Target, an IS66 family transposase from Bacillota (possibly a single domain of it): LVNKDGRPAGSKSFMWVYRSGYMYSDEQIVLYEYQRTRNASHPRQFLKDYSGVCVTDGYQVYHTVEKELEDLKIAGCWVHCRRKFDEALKAVPKAAQKESLSYLVIKQIQAVYREEDKLKELKPEDRLKQRQVVIKPLVDALFAYLKSNERKASTAKLKQAVTYALNQEKYLRVFLEDGEVPMDN

Starting design, a 68-residue minibinder: QVGIFNSRVLDPDLIELDDDDSKEEVLKKLVKMMIENWGFELLEWKEHEDSYTALMRAPNGAVVENEA

The predicted pose of the binder on its target:
């Protein structure tokens, strides 16, 4: 009932995958490494000579590695953030959905995306300027709304979504400071 | 290894595997993740003597080939 490594049958292993950013690259390179564990040592070793930004869903391993590597920055993914609220919205009766906290958060995220889409053809330097003028106020309002209404999160799914967003705020804001960084992966 | 990337932005991800997954099953899991999480399109799947390859198109139109 053990495999050739002496581990129980059905033991898990992991493939660590890295691709070049999709939004602003003419080429796509995907590298992957097989490892037996989810240990932070694996991305630490892979990324030790990298200078740039990794866009993640908030997996803590990457935040740990960021603290250890001077030239690495972690950005959050707005698709993963929105997904949390989509899941919370599904738990609300249909007739009440448009008045729910989840719905209002999703509408604000959609507004951010609508304004961001207008910036997609700009050079990074110009995108950065426009994000500071147009996008940052919307993001500021969204997080102010979340903080003001945190106590109104009454269901488990909504609490999870709000907690996720507030814990990831630092990382979700990174794209505002760097025009090469997309909102999501 | 990481030096091959010219991009200032990377998208990391993690795929859980079973220790007894075949090469085919491992590549299928990678392809599935790339389609579902990154929006890739599978163009061609080939079986070779001792490997498998998957030709894929990224959302930006770039074509990549994966092998296991």
């Amino acid at each position: 009932l053990v495999n050739k490594d002496g581990r129980p049958a059905g033991s898990k292993s992991f493939m660590w995958v890295y691709r070049s950013g999709y939004m602003y690259s003419d080429e796509q390179i995907v590298l992957y490494e097989y490892q037996r564990t989810r240990n932070a040592s694996h991305p630490r070793q892979f990324l030790k000579d990298y200078s740039g930004v990794c866009v993640t869903d908030g997996y803590q391993v990457y935040h740990t590695v960021e603290k250890e590597l001077e030239d690495l920055k972690i950005a959050g993914c707005w698709v993963h953030c929105r997904r949390k609220f989509d899941e919370a919205l599904k738990a609300v009766p249909k007739a009440a959905q448009k008045e729910s906290l989840s719905y209002l958060v999703i509408k604000q995220i959609q507004a951010v995306y609508r304004e961001e889409d207008k910036l997609k053809e700009l050079k990074p330097e110009d995108r950065l300027k426009q994000r500071q003028v147009v996008i940052k106020p919307l993001v500021d309002a969204l997080f102010a709304y979340l903080k003001s209404n945190e106590r109104k999160a009454s269901t488990a799914k909504l609490k999870q979504a709000v907690t996720y967003a507030l814990n990831q705020e630092k990382y979700l804001r990174v794209f505002l400071e760097d025009g090469e960084v997309p909102m999501d992966n | 290894q990481v030096g091959i990337f010219n991009s200032r932005v990377l998208d990391p991800d993690l795929i859980e595997l079973d220790d007894d997954d075949s090469k085919e099953e491992v590549l299928k899991k990678l392809v599935k993740m790339m389609i579902e999480n990154w929006g890739f399109e599978l163009l061609e799947w080939k079986e070779h003597e001792d490997s498998y390859t998957a030709l894929m198109r990224a959302p930006n139109g770039a074509v990549v080939e994966n092998e296991a």

The site centres on two target strands, around S13–S20 and G52–T56. The binder's first strand, V9–L17, runs along them, pairing through backbone hydrogen bonds. Its N-terminal loop lies near target F46 and Y50, its helix covers target M15, V17 and R19, and its C-terminal portion meets the target's S25–Q28 loop.

All structures and binding outcomes described here come from computation, not from experiment. Replacements are in the binder, and each mutant is compared with the parent, the leading design at that point.

## Mutant 1: F5I

F5I is predicted to bind more weakly. In the binder's N-terminal loop, F5 rests against target F46, whereas I5 finds no lasting partner. The shorter, branched side chain probably cannot reproduce this contact between aromatic rings. The parent is retained.

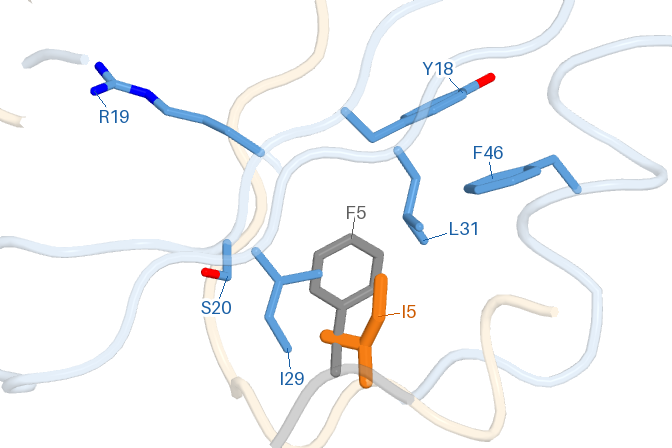
F5I near target F46, I29 and L31, with the old side chain in gray, the new one in orange and target residues in blue. Throughout, dashed lines are the polar contacts of just the one model drawn; a bond that most other predictions lack is treated as absent in the text.

## Mutant 2: I15F

With I15F, the design is predicted to bind far more weakly. Binder I15, in the first strand, pairs with the backbone of target M15 and lies against the M15 and V17 side chains. The mutant cannot be placed reliably on the target, so its contacts are unknown. A rigid ring may be too bulky here, and I15 stays.

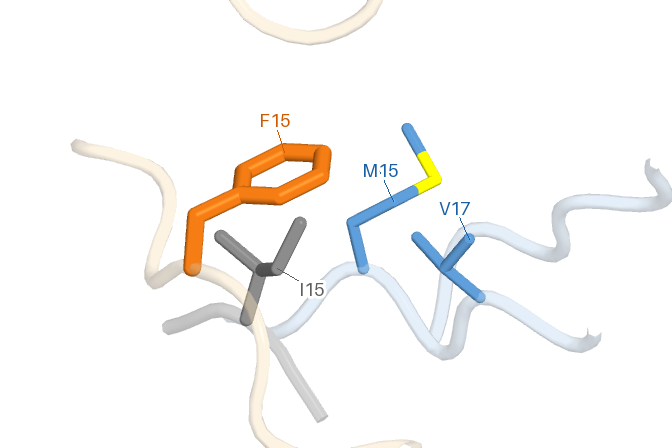
I15F with target M15 and V17.

## Mutant 3: P12I

P12I is predicted to bind more tightly. Proline at this first-strand position touches target Y18, C54, T56 and Y62 but has no amide hydrogen to donate. Isoleucine keeps these contacts except T56 and adds a backbone hydrogen bond with target V55, plausibly completing the strand pairing. Elsewhere, binder N37 gains a hydrogen bond to target R83. This mutant becomes the parent.

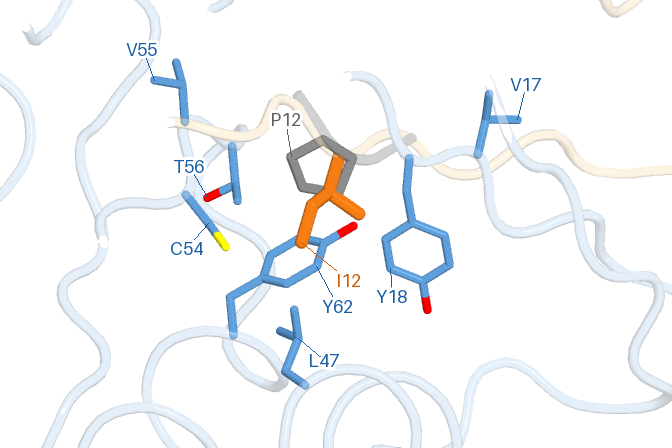
P12I among target Y18, C54, V55, T56 and Y62.

## Mutant 4: D11E/W38Q/A62H

The D11E/W38Q/A62H combination is predicted to bind more weakly. In the first strand, E11 preserves the salt bridge to target R19 but loses the hydrogen bond to target N185. In the helix, Q38 touches target V30 in place of the V17, R19 and N185 surface covered by tryptophan. Binder H62, in the fourth strand, loses alanine's contact with target Q28. Removing the large indole could be costly, but the effects cannot be separated, and none of these replacements is kept.

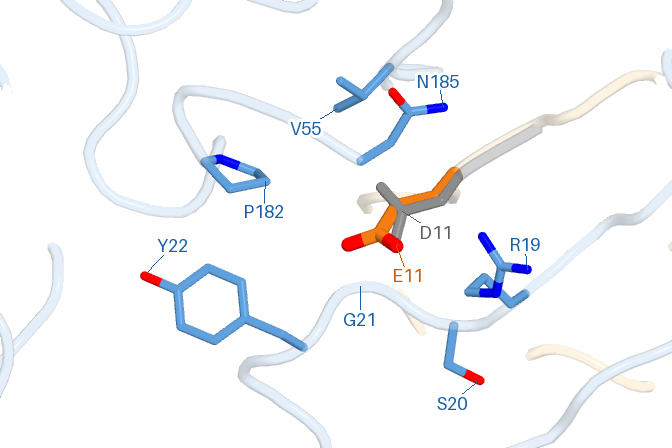
D11E beside target R19, G21 and N185.

## Mutant 5: I4V/L14V/D18E

Together, I4V/L14V/D18E give a design predicted to bind more weakly. In the binder's loops, V4 still touches target L31, and E18 maintains the salt bridge to target K12. In the first strand, V14 retains target F14, W16 and R38 but no longer reaches Y59. Shortening this side chain is a possible cause, although it is not tested alone. The parent is unchanged.

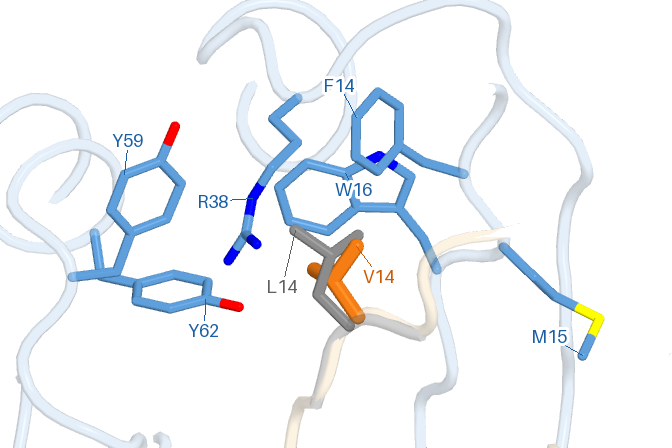
L14V with target F14, W16, R38 and Y59.

## Mutant 6: L10I

L10I is predicted to bind about as tightly as the parent. Both isomers sit against target Y50 and C54 and preserve the first strand's backbone bonds to target V53 and V55. This hydrophobic spot appears to accept either branching pattern. L10 is retained.

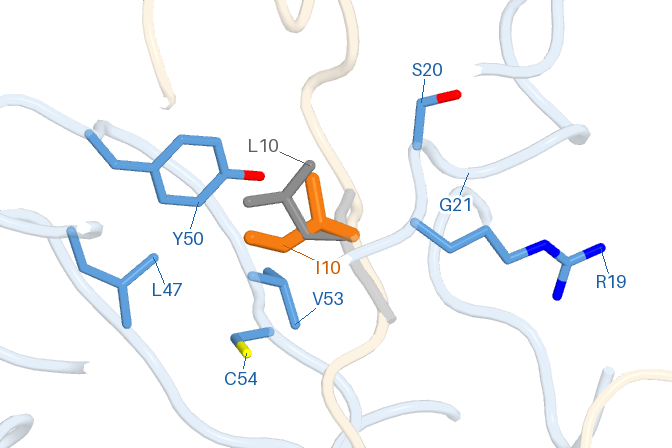
L10I beside target Y50, V53 and C54.

## Mutant 7: N37S

The N37S mutant is predicted to bind more weakly. From the binder helix, N37 contacts target H80 and hydrogen-bonds to target R83, while S37 only grazes target N185. Serine is polar too, but seems too short to reach these partners. The replacement is dropped.

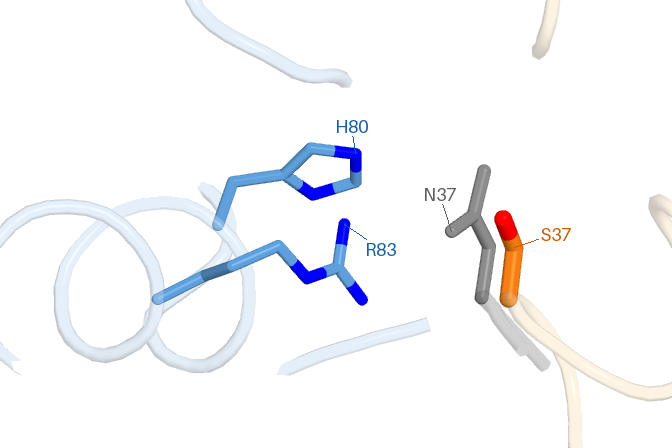
N37S with target H80 and R83.

## Mutant 8: V2I

With V2I, the binder is predicted to bind more tightly. In the parent's N-terminal loop, V2 touches target F46 and Y50, yet I2 has no persistent contact with the target. The contacts therefore do not explain the gain. V2I is carried forward.

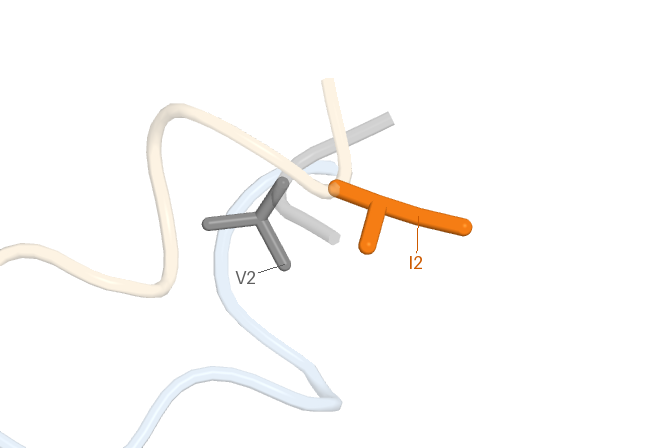
V2I, with the parent overlaid on the new pose and no target residue near enough to draw.

## Mutant 9: F40M

F40M is predicted to bind more weakly. Binder F40, in the loop after the helix, lies against target R19, whereas M40 only brushes R19 and Q28. A flat ring probably offers arginine a better surface than a flexible thioether does. F40 stays.

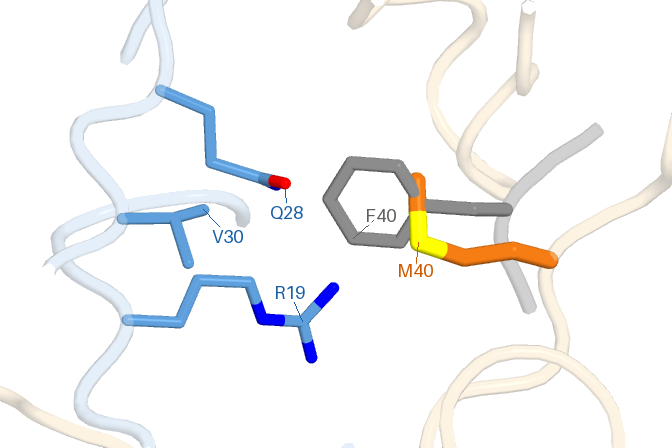
F40M near target R19, Q28 and V30.

## Mutant 10: D13E/D19E/N37D

The triple mutant D13E/D19E/N37D is predicted to bind more tightly. In the first strand, E13 adds a hydrogen bond to target H80, although it remains near the like charge of target D57. In the following loop, E19 gives up the salt bridge to target R7 and the bond to S13, but escapes the nearby negative charge of target D5 and bonds to the target backbone at G10 and S11. In the helix, D37 loses contact with target H80 and turns the hydrogen bond with target R83 into a salt bridge. Any of these changes could contribute, and all three replacements enter the parent.

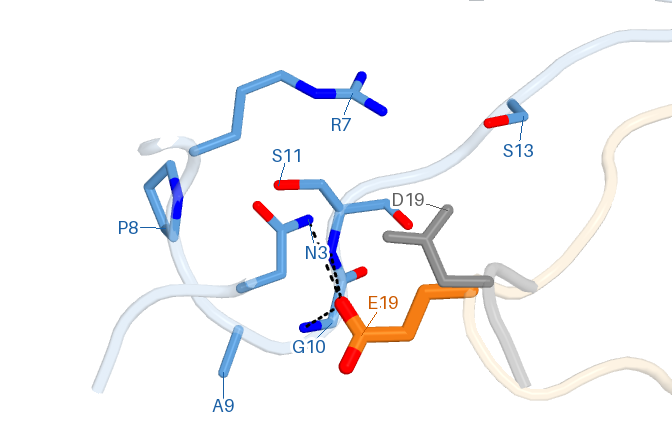
D19E beside target N3, R7, G10, S11 and S13.

## Mutant 11: I12F

Carrying I12F, the design is predicted to bind more weakly. Binder F12 keeps the backbone bond with target V55 and the contacts with Y18, T56 and Y62, but exchanges target C54 for W16. Since the pairing survives, the difference probably lies in shape, with a compact aliphatic group fitting better than a ring. I12 is retained.

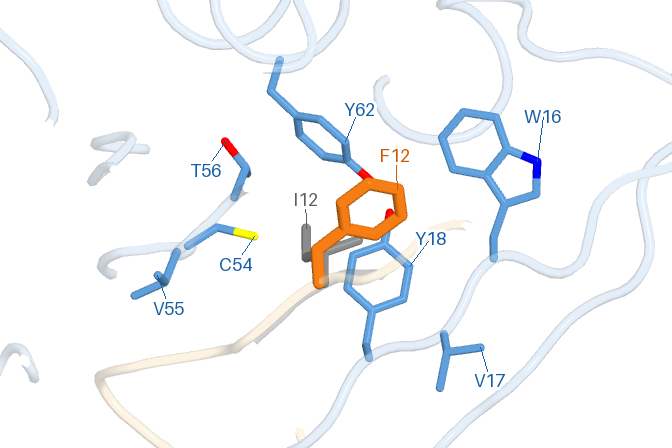
I12F among target W16, Y18, C54, T56 and Y62.

## Mutant 12: D37S

D37S is predicted to bind more weakly. The helix loses its salt bridge to target R83, and serine makes only glancing contact with R83 and N185. Serine now trails both asparagine and aspartate, suggesting that this position needs a polar group long enough to engage the arginine. The parent keeps D37.

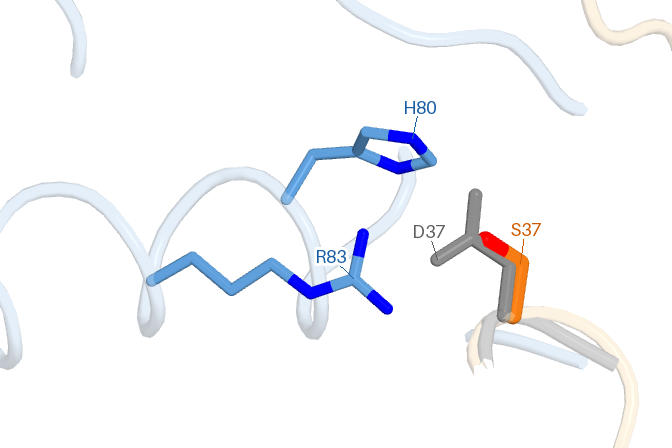
D37S with target H80 and R83.

## Mutant 13: D18K

The charge reversal D18K is predicted to bind far more weakly. Binder D18, just past the first strand, forms a salt bridge with target K12, whereas K18 merely skims target S11. The loss of this attraction, perhaps compounded by repulsion between lysines, is the likely cause. The replacement is discarded.

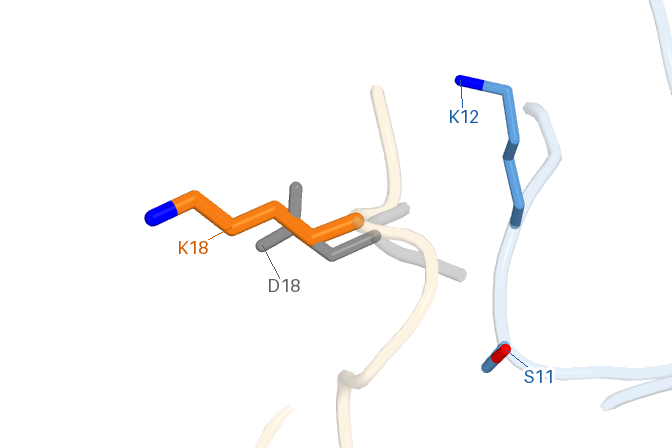
D18K near target S11 and K12.

## Mutant 14: F5I

On the current parent, F5I is predicted to bind far more weakly. Binder F5 now spans target F46, D49 and Y50, and isoleucine retains only Y50. The ring's broader footprint in this parent may explain why the penalty exceeds that in mutant 1. F5 stays.

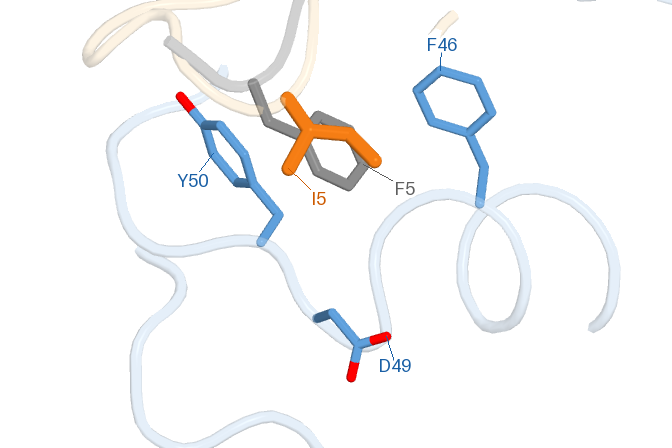
F5I with target F46, D49 and Y50.

## Mutant 15: L10N

L10N is predicted to bind much more weakly. Binder N10 preserves the backbone pairing with target V53 and V55 and adds a hydrogen bond to Y50, but loses C54. Binder I4 also loses contact with target Y18, R19 and S20. Given that isoleucine is tolerated, the likely problem is polarity: the new bond may not repay the cost of stripping water from an amide. L10 is kept.

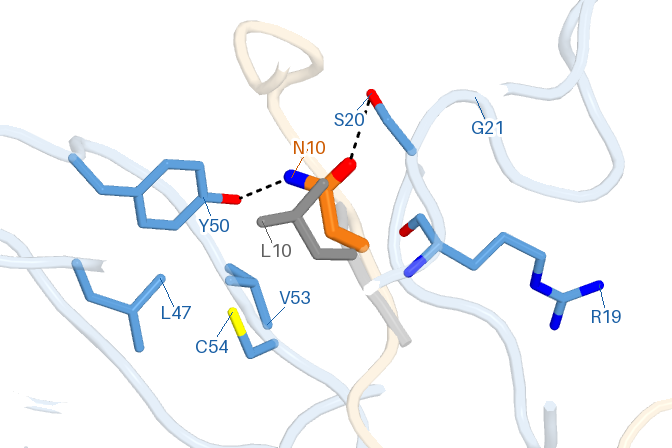
L10N beside target S20, Y50, V53 and C54.

## Mutant 16: R8W/L10Q/I15W

The R8W/L10Q/I15W mutant is predicted to bind far more weakly. It has no dependable modelled position on the target. R8W removes the loop charge that pairs with target D178 and E180, while L10Q and I15W resemble the polar and bulky first-strand replacements of mutants 15 and 2. Each is a plausible liability, but their shares are unknown. The parent is retained.

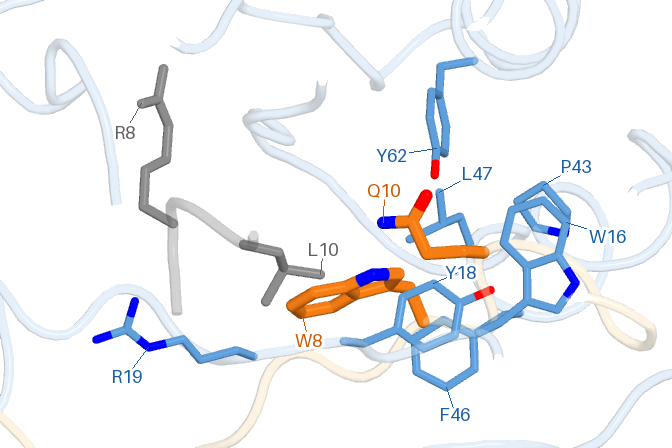
L10Q and R8W, overlaid on the parent's pose, with target residues including Y18, F46, L47 and Y62.

## Mutant 17: N60S

With N60S, the design is predicted to bind far more weakly. Binder N60, in the loop between the third and fourth strands, hydrogen-bonds to the backbone of target S25 and E27. Serine holds no stable contact, and the binder shifts on the target, with binder I4 leaving target Y18, R19 and S20. The longer amide may anchor the overall orientation. N60 stays.

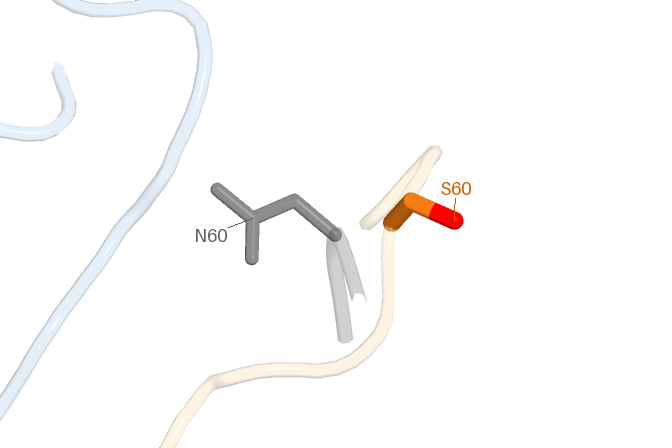
N60S, with the parent overlaid on the new pose and no target residue within drawing range.

## The final design and the target's preferences

The best design is mutant 10, which carries V2I/P12I/D13E/D19E/N37D relative to the start. It is predicted to bind far more tightly than the starting design, and its interface is modelled with confidence.

Final sequence: QIGIFNSRVLDIELIELDEDDSKEEVLKKLVKMMIEDWGFELLEWKEHEDSYTALMRAPNGAVVENEA

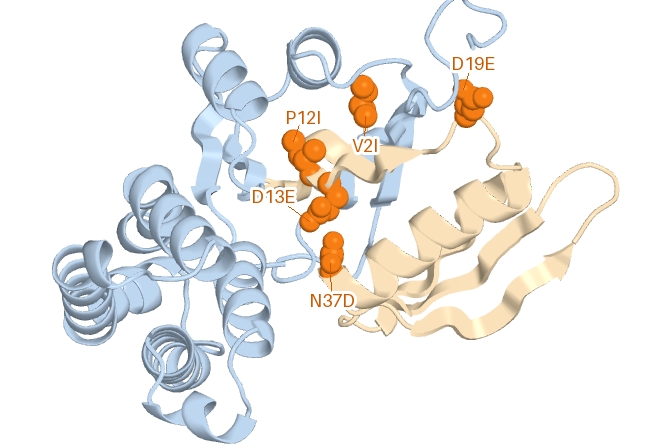
The final complex, with the target in pale blue, the binder in pale orange and side chains that differ from the start as orange spheres.

The predictions favor a binder strand that pairs with both target strands and presents aliphatic side chains: leucine or isoleucine at 10, against target Y50 and C54; isoleucine at 12, with its backbone bonded to target V55; and isoleucine at 15, over target M15 and V17. Around this core, they favor phenylalanine at binder 5 for target F46 and Y50, and at binder 40 for target R19. The preferred polar anchors are binder D18 for target K12, D37 for target R83, and N60 for the target's S25–E27 backbone.

Support for binder R8, D11, E13, L14, E19 and W38 is less direct, since they change only in combinations, and the preference for I2 has no evident structural basis. The predictions argue against proline at binder 12, aromatic rings at 12 or 15, a polar amide at 10, a positive charge at 18, loss of the rings at 5 or 40, and shortening 37 or 60 to serine.